The target is subunit IIB of a PTS system mannose/fructose/N-acetylgalactosamine transporter from the Terrabacteria group.

Target sequence: MIVQVRLDERLIHGEVTTKWLSHLKATHIVVVNDAMANDKFQRNLLKMSVPTNYKCLILSVEKAIDILNDTRSEKLAIFVVVRNPQDLLTLVENVPSINEVNIANFGYLVKADVENKTMINRCLSLDEDDIRCIRLVQEKVPNNYHQVLSDTQKINIKI

Starting minibinder: NFLEEFKRRLEEAIREVYGESDSEKVSRDADAVIEFLRSIHKPGGPGRELERRLARLKEDEDDDDAETVRQFIRIVAYAYFLFVENQ

Modelled complex:
Amino acid sequence: MIVQVRLDERLIHGEVTTKWLSHLKATHIVVVNDAMANDKFQRNLLKMSVPTNYKCLILSVEKAIDILNDTRSEKLAIFVVVRNPQDLLTLVENVPSINEVNIANFGYLVKADVENKTMINRCLSLDEDDIRCIRLVQEKVPNNYHQVLSDTQKINIKI
Amino acid sequence: NFLEEFKRRLEEAIREVYGESDSEKVSRDADAVIEFLRSIHKPGGPGRELERRLARLKEDEDDDDAETVRQFIRIVAYAYFLFVENQ
């Protein structure tokens, strides 16, 4: 069971990620990013960043769709993290079991120097295509929100 | 100085083991290893946490990645040795 899909451009970020894993009672974290899946050094280092009581997978978008649609995944508590809105939309379009999306962080590390962005808040700075993708995600997944830290309030964001 | 020499030696090891020719990527990879080691280093205890995480990495490898995981472990072990030697 996918307990949450989180949009977070940092992917795994120290204690923030660990607190989310604990809060969600996750057993598995799946990082979905083509570049990280194909960089064996960075992939191994990313796995090292997760405490040993969690199973960590770093997958391409295509492989993540296959694994998350496999019925054997239904018994697991899976926390999914993606870097960008385009990959988030691709997952939501191809993984029907995604029922909860957290639009947490994007645009201040990736595309930091891109012009003509809408600054939603300190955590979200979105260009036109980012907004298009997130709107489509929100249409497909009614249970969506903005929550950076696991102990803060969920914010209903209309992109 | 010691930190520049530490990073330089780590970069050489990464280039040799992985055959990576992109100097900016090698520098970023070295920085990431150093940052990871700082995050787990504690007086009297950090070696055990490193051992547990390396053991998990080894258990999680698939057949096609076994050599790559061994190479990664060599780099991290070498970096940790250098890190401890300079404390």
């Amino acid at each position: 069971m996918i307990v949450q899909v989180r949009l977070d451009e940092r992917l795994i970020h120290g204690e923030v990620t660990t607190k989310w894993l604990s809060h969600l009672k996750a057993t598995h974290i799946v990082v979905v990013n083509d570049a990280m899946a194909n960089d064996k050094f960075q992939r191994n280092l990313l796995k090292m960043s997760v405490p040993t009581n969690y199973k960590c997978l770093i997958l391409s978008v295509e492989k993540a769709i296959d694994i998350l649609n496999d019925t054997r995944s239904e018994k697991l508590a899976i926390f999914v993290v993606v870097r960008n809105p385009q990959d988030l939309l691709t997952l939501v379009e191809n993984v029907p079991s995604i029922n909860e999306v957290n639009i947490a962080n994007f645009g201040y590390l990736v595309k930091a120097d891109v012009e003509n962005k809408t600054m939603i808040n300190r955590c979200l700075s979105l260009d036109e295509d980012d907004i298009r993708c997130i709107r489509l995600v929100q249409e497909k997944v009614p249970n969506n929100y903005h929550q950076v830290l696991s102990d803060t309030q969920k914010i209903n964001i209309k992109i | 100085n010691f930190l520049e020499e530490f990073k330089r030696r780590l970069e050489e090891a990464i280039r040799e083991v992985y055959g990576e020719s992109d100097s900016e990527k090698v520098s970023r990879d070295a920085d990431a290893v150093i940052e990871f080691l700082r995050s787990i280093h504690k007086p009297g205890g950090p070696g055990r946490e490193l051992e547990r995480r390396l053991a998990r990495l080894k258990e999680d490898e698939d057949d096609d990645d076994a050599e790559t995981v061994r190479q990664f472990i060599r780099i991290v072990a070498y970096a940790y040795f250098l890190f401890v030697e300079n404390q």

All structures here are computer models, and the binding outcomes drawn from them are predictions, not measurements.

## Round 1: R53E and D60G

R53E with D60G was predicted to weaken binding severely, and the model could not place the variant reliably. In the parent, R53 on helix 3 hydrogen-bonded to the target's M48 backbone and lay against its M48 and T52, while binder D60 formed a salt bridge with target K55. Glutamate cannot donate that hydrogen bond, and glycine has no charge and tends to loosen helices, so either change could have hurt.

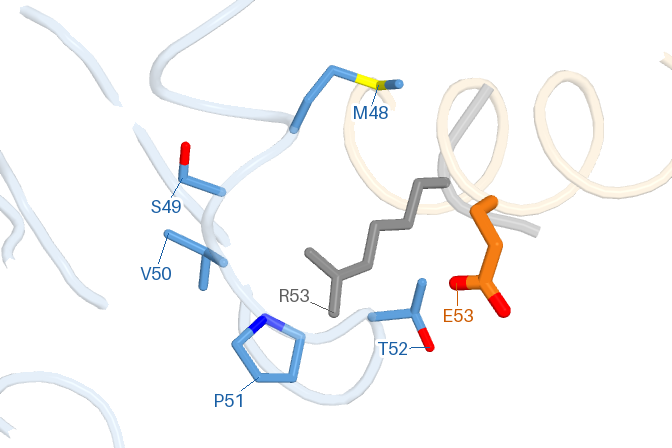
R53E near target M48 and T52, laid onto the parent's pose, with the old side chain gray, the new one orange and target residues blue. These views use one predicted model apiece and draw its polar contacts as dashes; the discussion ignores those that don't recur across predictions.

## Round 2: D60F and F72N

The variant carrying D60F and F72N scored below the parent. Binder position 60 lost its salt bridge and found no lasting replacement. F72, on helix 4, had nestled among target F41, N44, L45 and M48; asparagine hydrogen-bonded to the F41 backbone and N44 but no longer reached L45 or M48. Binder I14, L54 and L57 also lost contacts. New hydrogen bonds, here and elsewhere, apparently did not repay the combined losses.

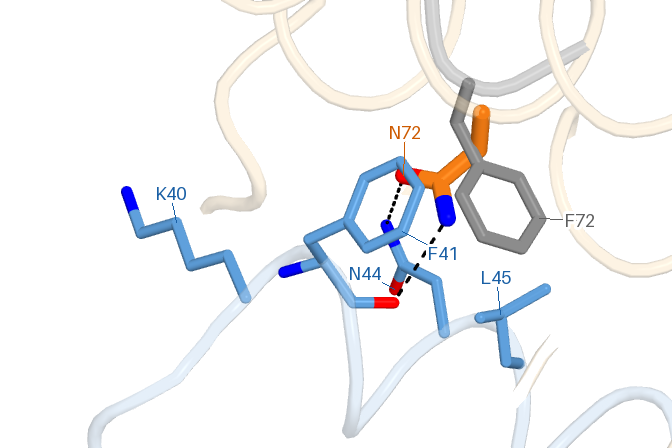
F72N near target F41, N44 and L45, with the parent laid onto the new pose.

## Round 3: R53D and R56Q

With R53D and R56Q, the binder was far less likely to bind, by the model, and no trustworthy pose emerged. R56, also on helix 3, had hydrogen-bonded to the backbone of target K47, V50, P51 and Y54. Arginine's long reach and multiple donors suit such a cluster of carbonyls. Glutamine offers less of both, and aspartate at binder position 53 could not donate to target M48.

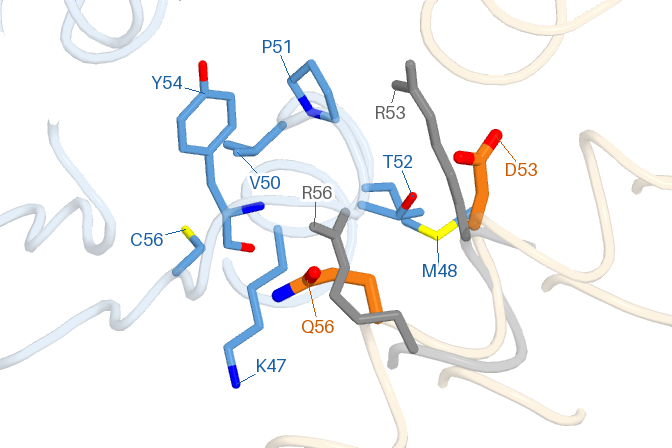
R53D and R56Q near target K47, M48, V50 and T52, laid onto the parent's pose.

## Round 4: D29T and A32R

D29T plus A32R underperformed badly in silico, leaving the docking uncertain. On helix 2, D29 had touched target F41 and hydrogen-bonded to Q42, despite sitting near the like-charged target D39. Binder A32 only grazed target Q42 and L45. Any relief from repulsion may have been outweighed by losing the hydrogen bond or by crowding from arginine.

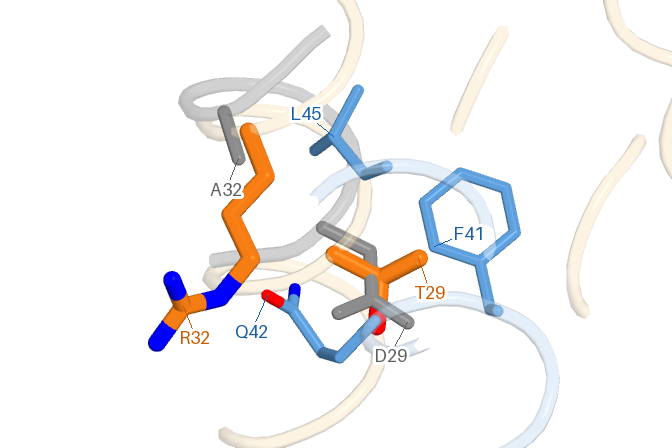
D29T and A32R near target F41, Q42 and L45, laid onto the parent's pose.

## Round 5: K25R and A32M

Together, K25R and A32M were predicted to diminish binding. Arginine at binder position 25, on helix 2, kept lysine's salt bridge to target D39, and binder R28 added another. Methionine rested against target Q42 and L45, which alanine had hardly reached. The interface gained contacts, so these do not explain the decline.

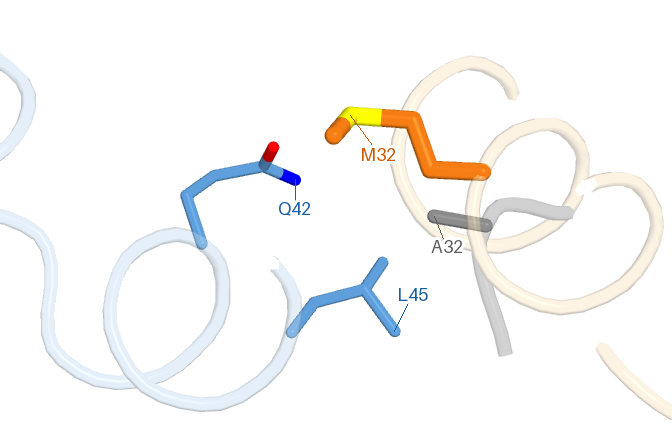
A32M beside target Q42 and L45.

## Round 6: R53I

R53I alone scored far below the parent, with no dependable pose. Isoleucine is hydrophobic, but it is short and cannot hydrogen-bond to the target's M48 backbone. Taken with the acidic replacements in rounds 1 and 3, this suggested that the position needed arginine's reach and donor groups, and that avoiding negative charge was not enough.

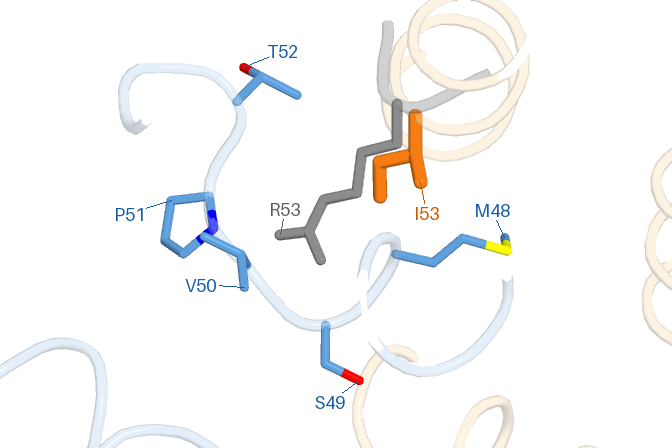
R53I near target M48, S49 and T52.

## Round 7: D65E

D65E was predicted to strengthen binding and became the new parent. Both the old and new side chains at this helix 4 position formed a salt bridge with target R43. Glutamate's extra methylene may have let the charges meet more comfortably, and glutamate generally suits a helix better than aspartate does.

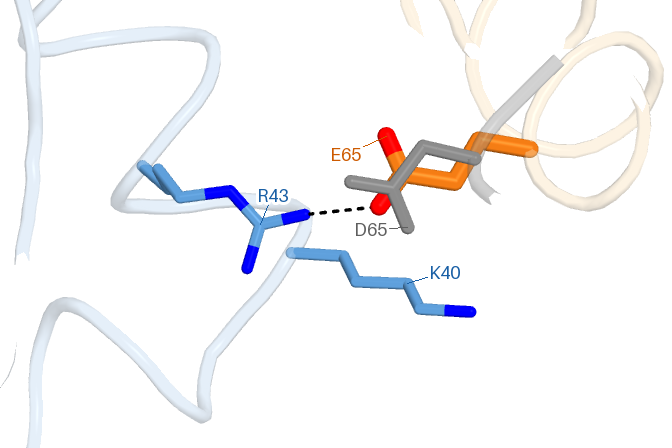
D65E beside target K40 and R43.

## Round 8: N1S and K58I

Combining N1S and K58I made the design less likely to bind, by the model. Neither the binder's first residue nor position 58 on helix 3 held a lasting target contact before or after. Binder R53 did lose its contact with target T52, hinting at an indirect effect, but the cause remained unclear.

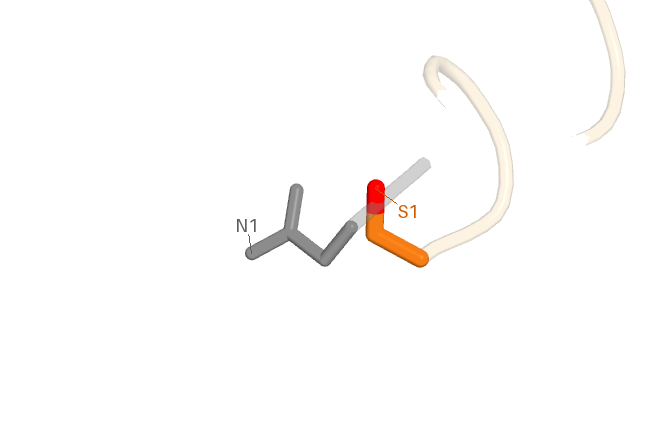
N1S, with no target residue close enough to draw.

## Round 9: A32I and E35K

A steep drop in predicted binding followed A32I and E35K, and the model settled on no convincing complex. E35, on helix 2, had formed a salt bridge with target R10, so lysine would put like charges together. Branched isoleucine may also have fitted poorly beside target Q42 and L45. The two effects could not be separated.

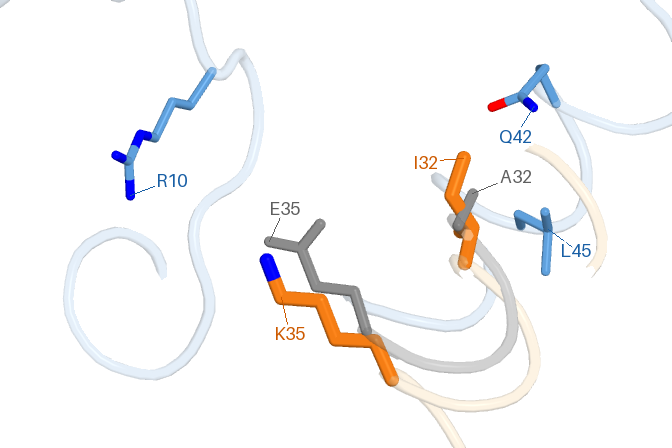
A32I and E35K near target R10, Q42 and L45.

## Round 10: R56Y

R56Y was predicted to diminish binding drastically, and the binder's placement became unreliable. Tyrosine's rigid ring and single hydroxyl could hardly reproduce arginine's hydrogen bonds to the target backbone from K47 to Y54. Like glutamine in round 3, it probably lacked the shape and donors this site needed, and here no second change shared the blame.

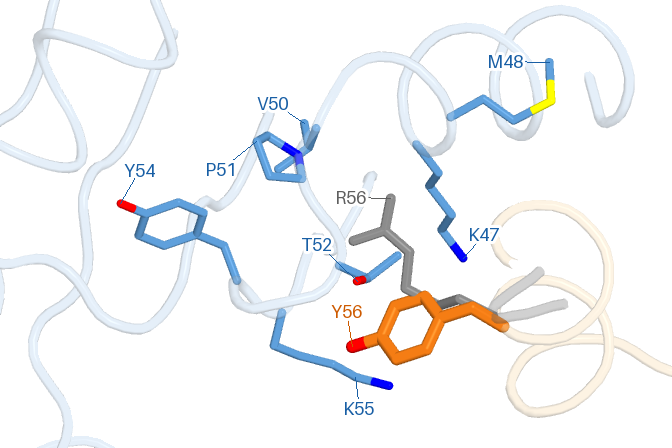
R56Y near target K47, V50, P51 and Y54.

## Round 11: E65R

The E65R variant scored far below the parent and had no credible docked position. The change replaced the binder's acidic partner for target R43 with another positive charge, close to target K40 as well. Since both aspartate and glutamate had formed the salt bridge, negative charge appeared to be the main requirement.

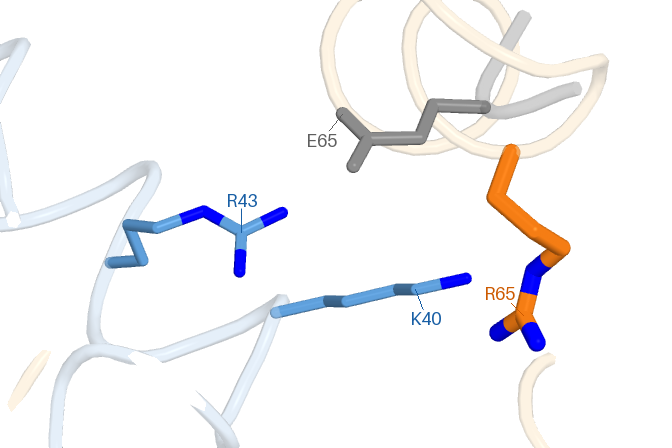
E65R near target K40 and R43, laid onto the parent's pose.

## Round 12: A32S and D60E

A32S with D60E outperformed the parent in silico, and both were carried forward. Serine added a hydrogen bond to target Q42 with little extra bulk. Binder D60 had no longer held target K55 steadily in this parent, and the longer glutamate restored that salt bridge. Binder F36 lost contact with target S49. Either new polar interaction could account for the gain.

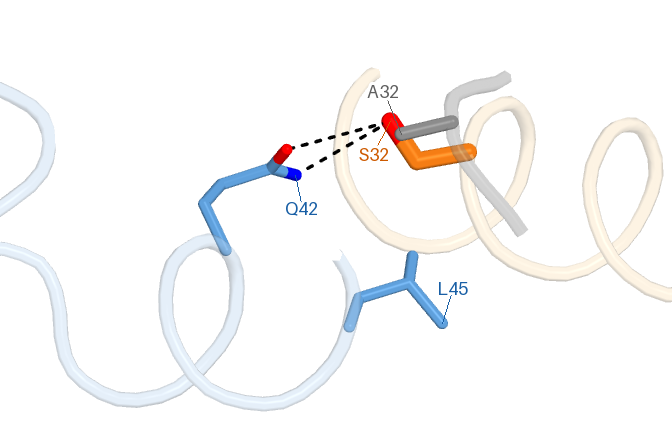
A32S beside target Q42 and L45.

## Round 13: Y18L and L37M

Y18L and L37M together were predicted to weaken binding sharply. On helix 1, Y18 had leaned on target F41 and hydrogen-bonded to its backbone; leucine kept only the nonpolar contact. Binder position 37, on helix 2, had no stable target contact in either form. The pose shifted, separating binder I14 from target F41, breaking the hydrogen bonds of binder S32 and R53, and bringing binder R38 near the like-charged target R10. New contacts from helix 4 apparently did not compensate.

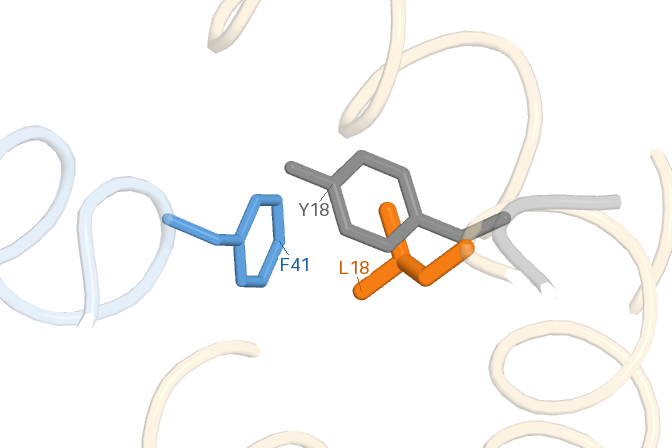
Y18L beside target F41, with the parent laid onto the new pose.

## Round 14: P46S and L50M

P46S and L50M were predicted to boost binding, making this variant the parent. Both sat on helix 3, where position 46 stayed off the target and position 50 only brushed target M48, before and after. Binder F36 regained target S49, while binder I75 lost target F41. That exchange does not clearly explain the gain, which may have come from subtle repacking within the binder.

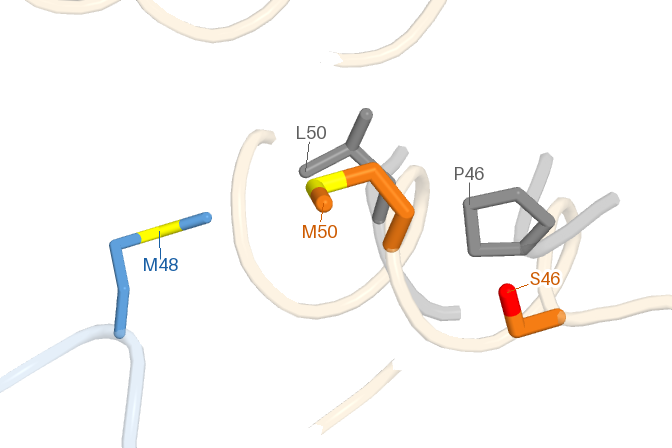
P46S and L50M, with target M48.

## Round 15: T68F and A79G

The helix 4 pair T68F and A79G underperformed by a wide margin in silico. T68 had rested against target K40, a contact the bulkier phenylalanine did not keep. Position 79 stayed off the target, though glycine may have destabilized the helix. Binder I14 lost target F41, and binder Y18 lost its hydrogen bond there. Binder E60 switched from target K55 to K47, and binder E61 gained salt bridges, seemingly a poor trade.

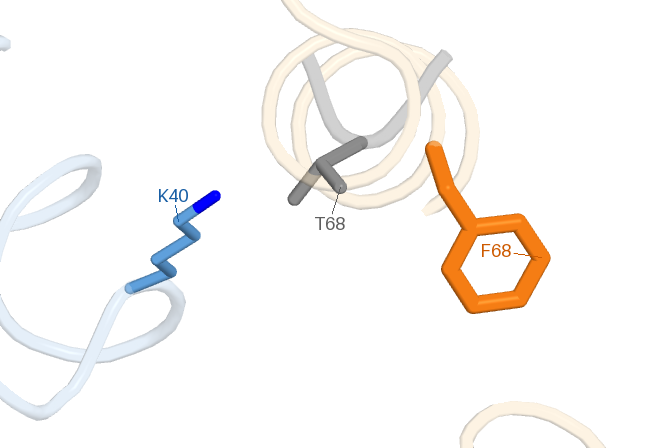
T68F beside target K40.

## Round 16: P43Q

P43Q left the binder much less likely to bind, by the model. Neither residue at this loop position contacted the target consistently, yet the same I14, Y18 and E60 interactions disappeared as in round 15, while binder acids formed new salt bridges with target K40 and K47. Proline's rigidity may have helped hold the neighboring helices in position.

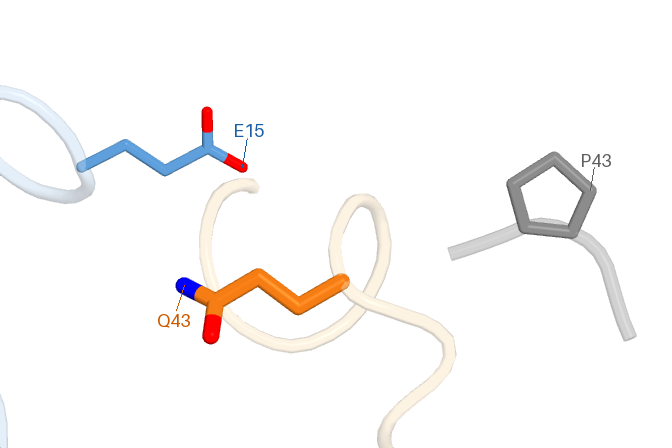
P43Q with target E15, the parent laid onto the new pose.

## Round 17: P43Q and D64E

Pairing P43Q with D64E also scored far below the parent, this time without a reliable pose. Binder D64, on helix 4, had no persistent target partner. Lengthening it did not rescue the loss of the proline, which had been enough by itself to cause a large drop.

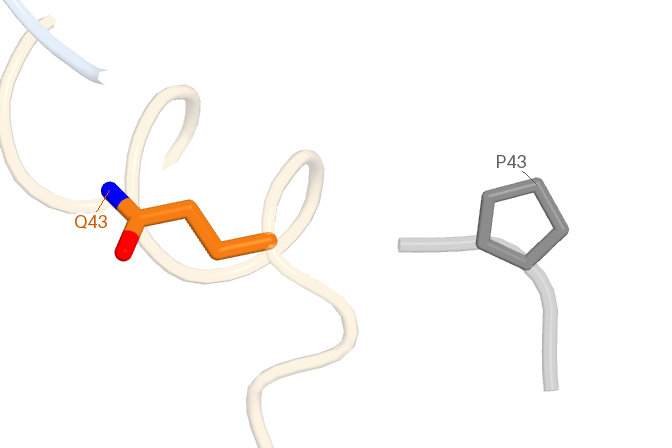
P43Q laid onto the parent's pose, with no target residue close enough to draw.

## Round 18: Y18L and A66R

Y18L with A66R left predicted binding about the same, so the parent stayed. Leucine again touched target F41 without the backbone hydrogen bond, and binder I75 replaced I14 against that ring. Position 66, on helix 4, remained out of steady contact. The tyrosine hydroxyl thus looked dispensable here. Round 13's decline may have owed more to L37M, though the parents differed and A66R could have masked a cost.

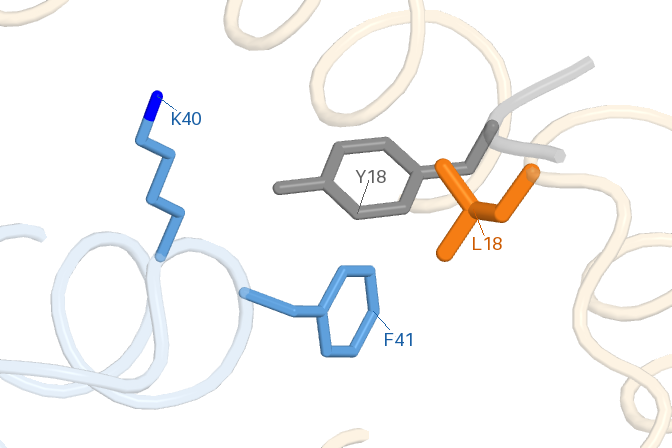
Y18L near target K40 and F41.

## The overall best design

The round 14 design came out on top, carrying A32S, P46S, L50M, D60E and D65E. It scored far above the starting binder, and its interface was modeled with confidence.

Final sequence: NFLEEFKRRLEEAIREVYGESDSEKVSRDADSVIEFLRSIHKPGGSGREMERRLARLKEEEDDDEAETVRQFIRIVAYAYFLFVENQ

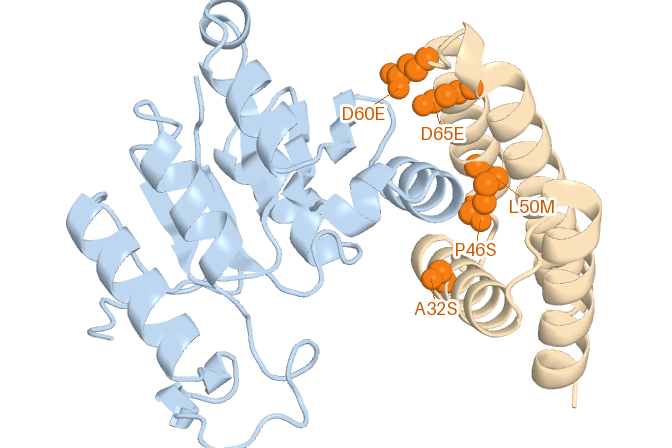
The final complex, with the target pale blue, the binder pale orange and side chains that differ from the start as orange spheres.

The predictions favored hydrophobic cover for target F41, L45 and M48, supplied by binder I14, Y18, V33, F36, L54, L57 and F72. Position 18 could apparently be aromatic or aliphatic. Binder R53 and R56 anchored the target backbone from K47 to Y54, and replacing either one alone was very costly in the model.

Around that core, the models preferred complementary charges: binder E65 for target R43, E60 for K55, E35 for R10 and K25 for D39. Small polar side chains suited target Q42, as with binder D29 and S32, although their roles, like those of E60, E35 and K25, were tested only in pairs.

The predictions argued against a positive charge at binder position 65 and against replacing the loop proline at 43. More tentatively, they disfavored lysine at 35, bulk at 32 or 68, and trading the aromatic ring at 72 for a small polar group.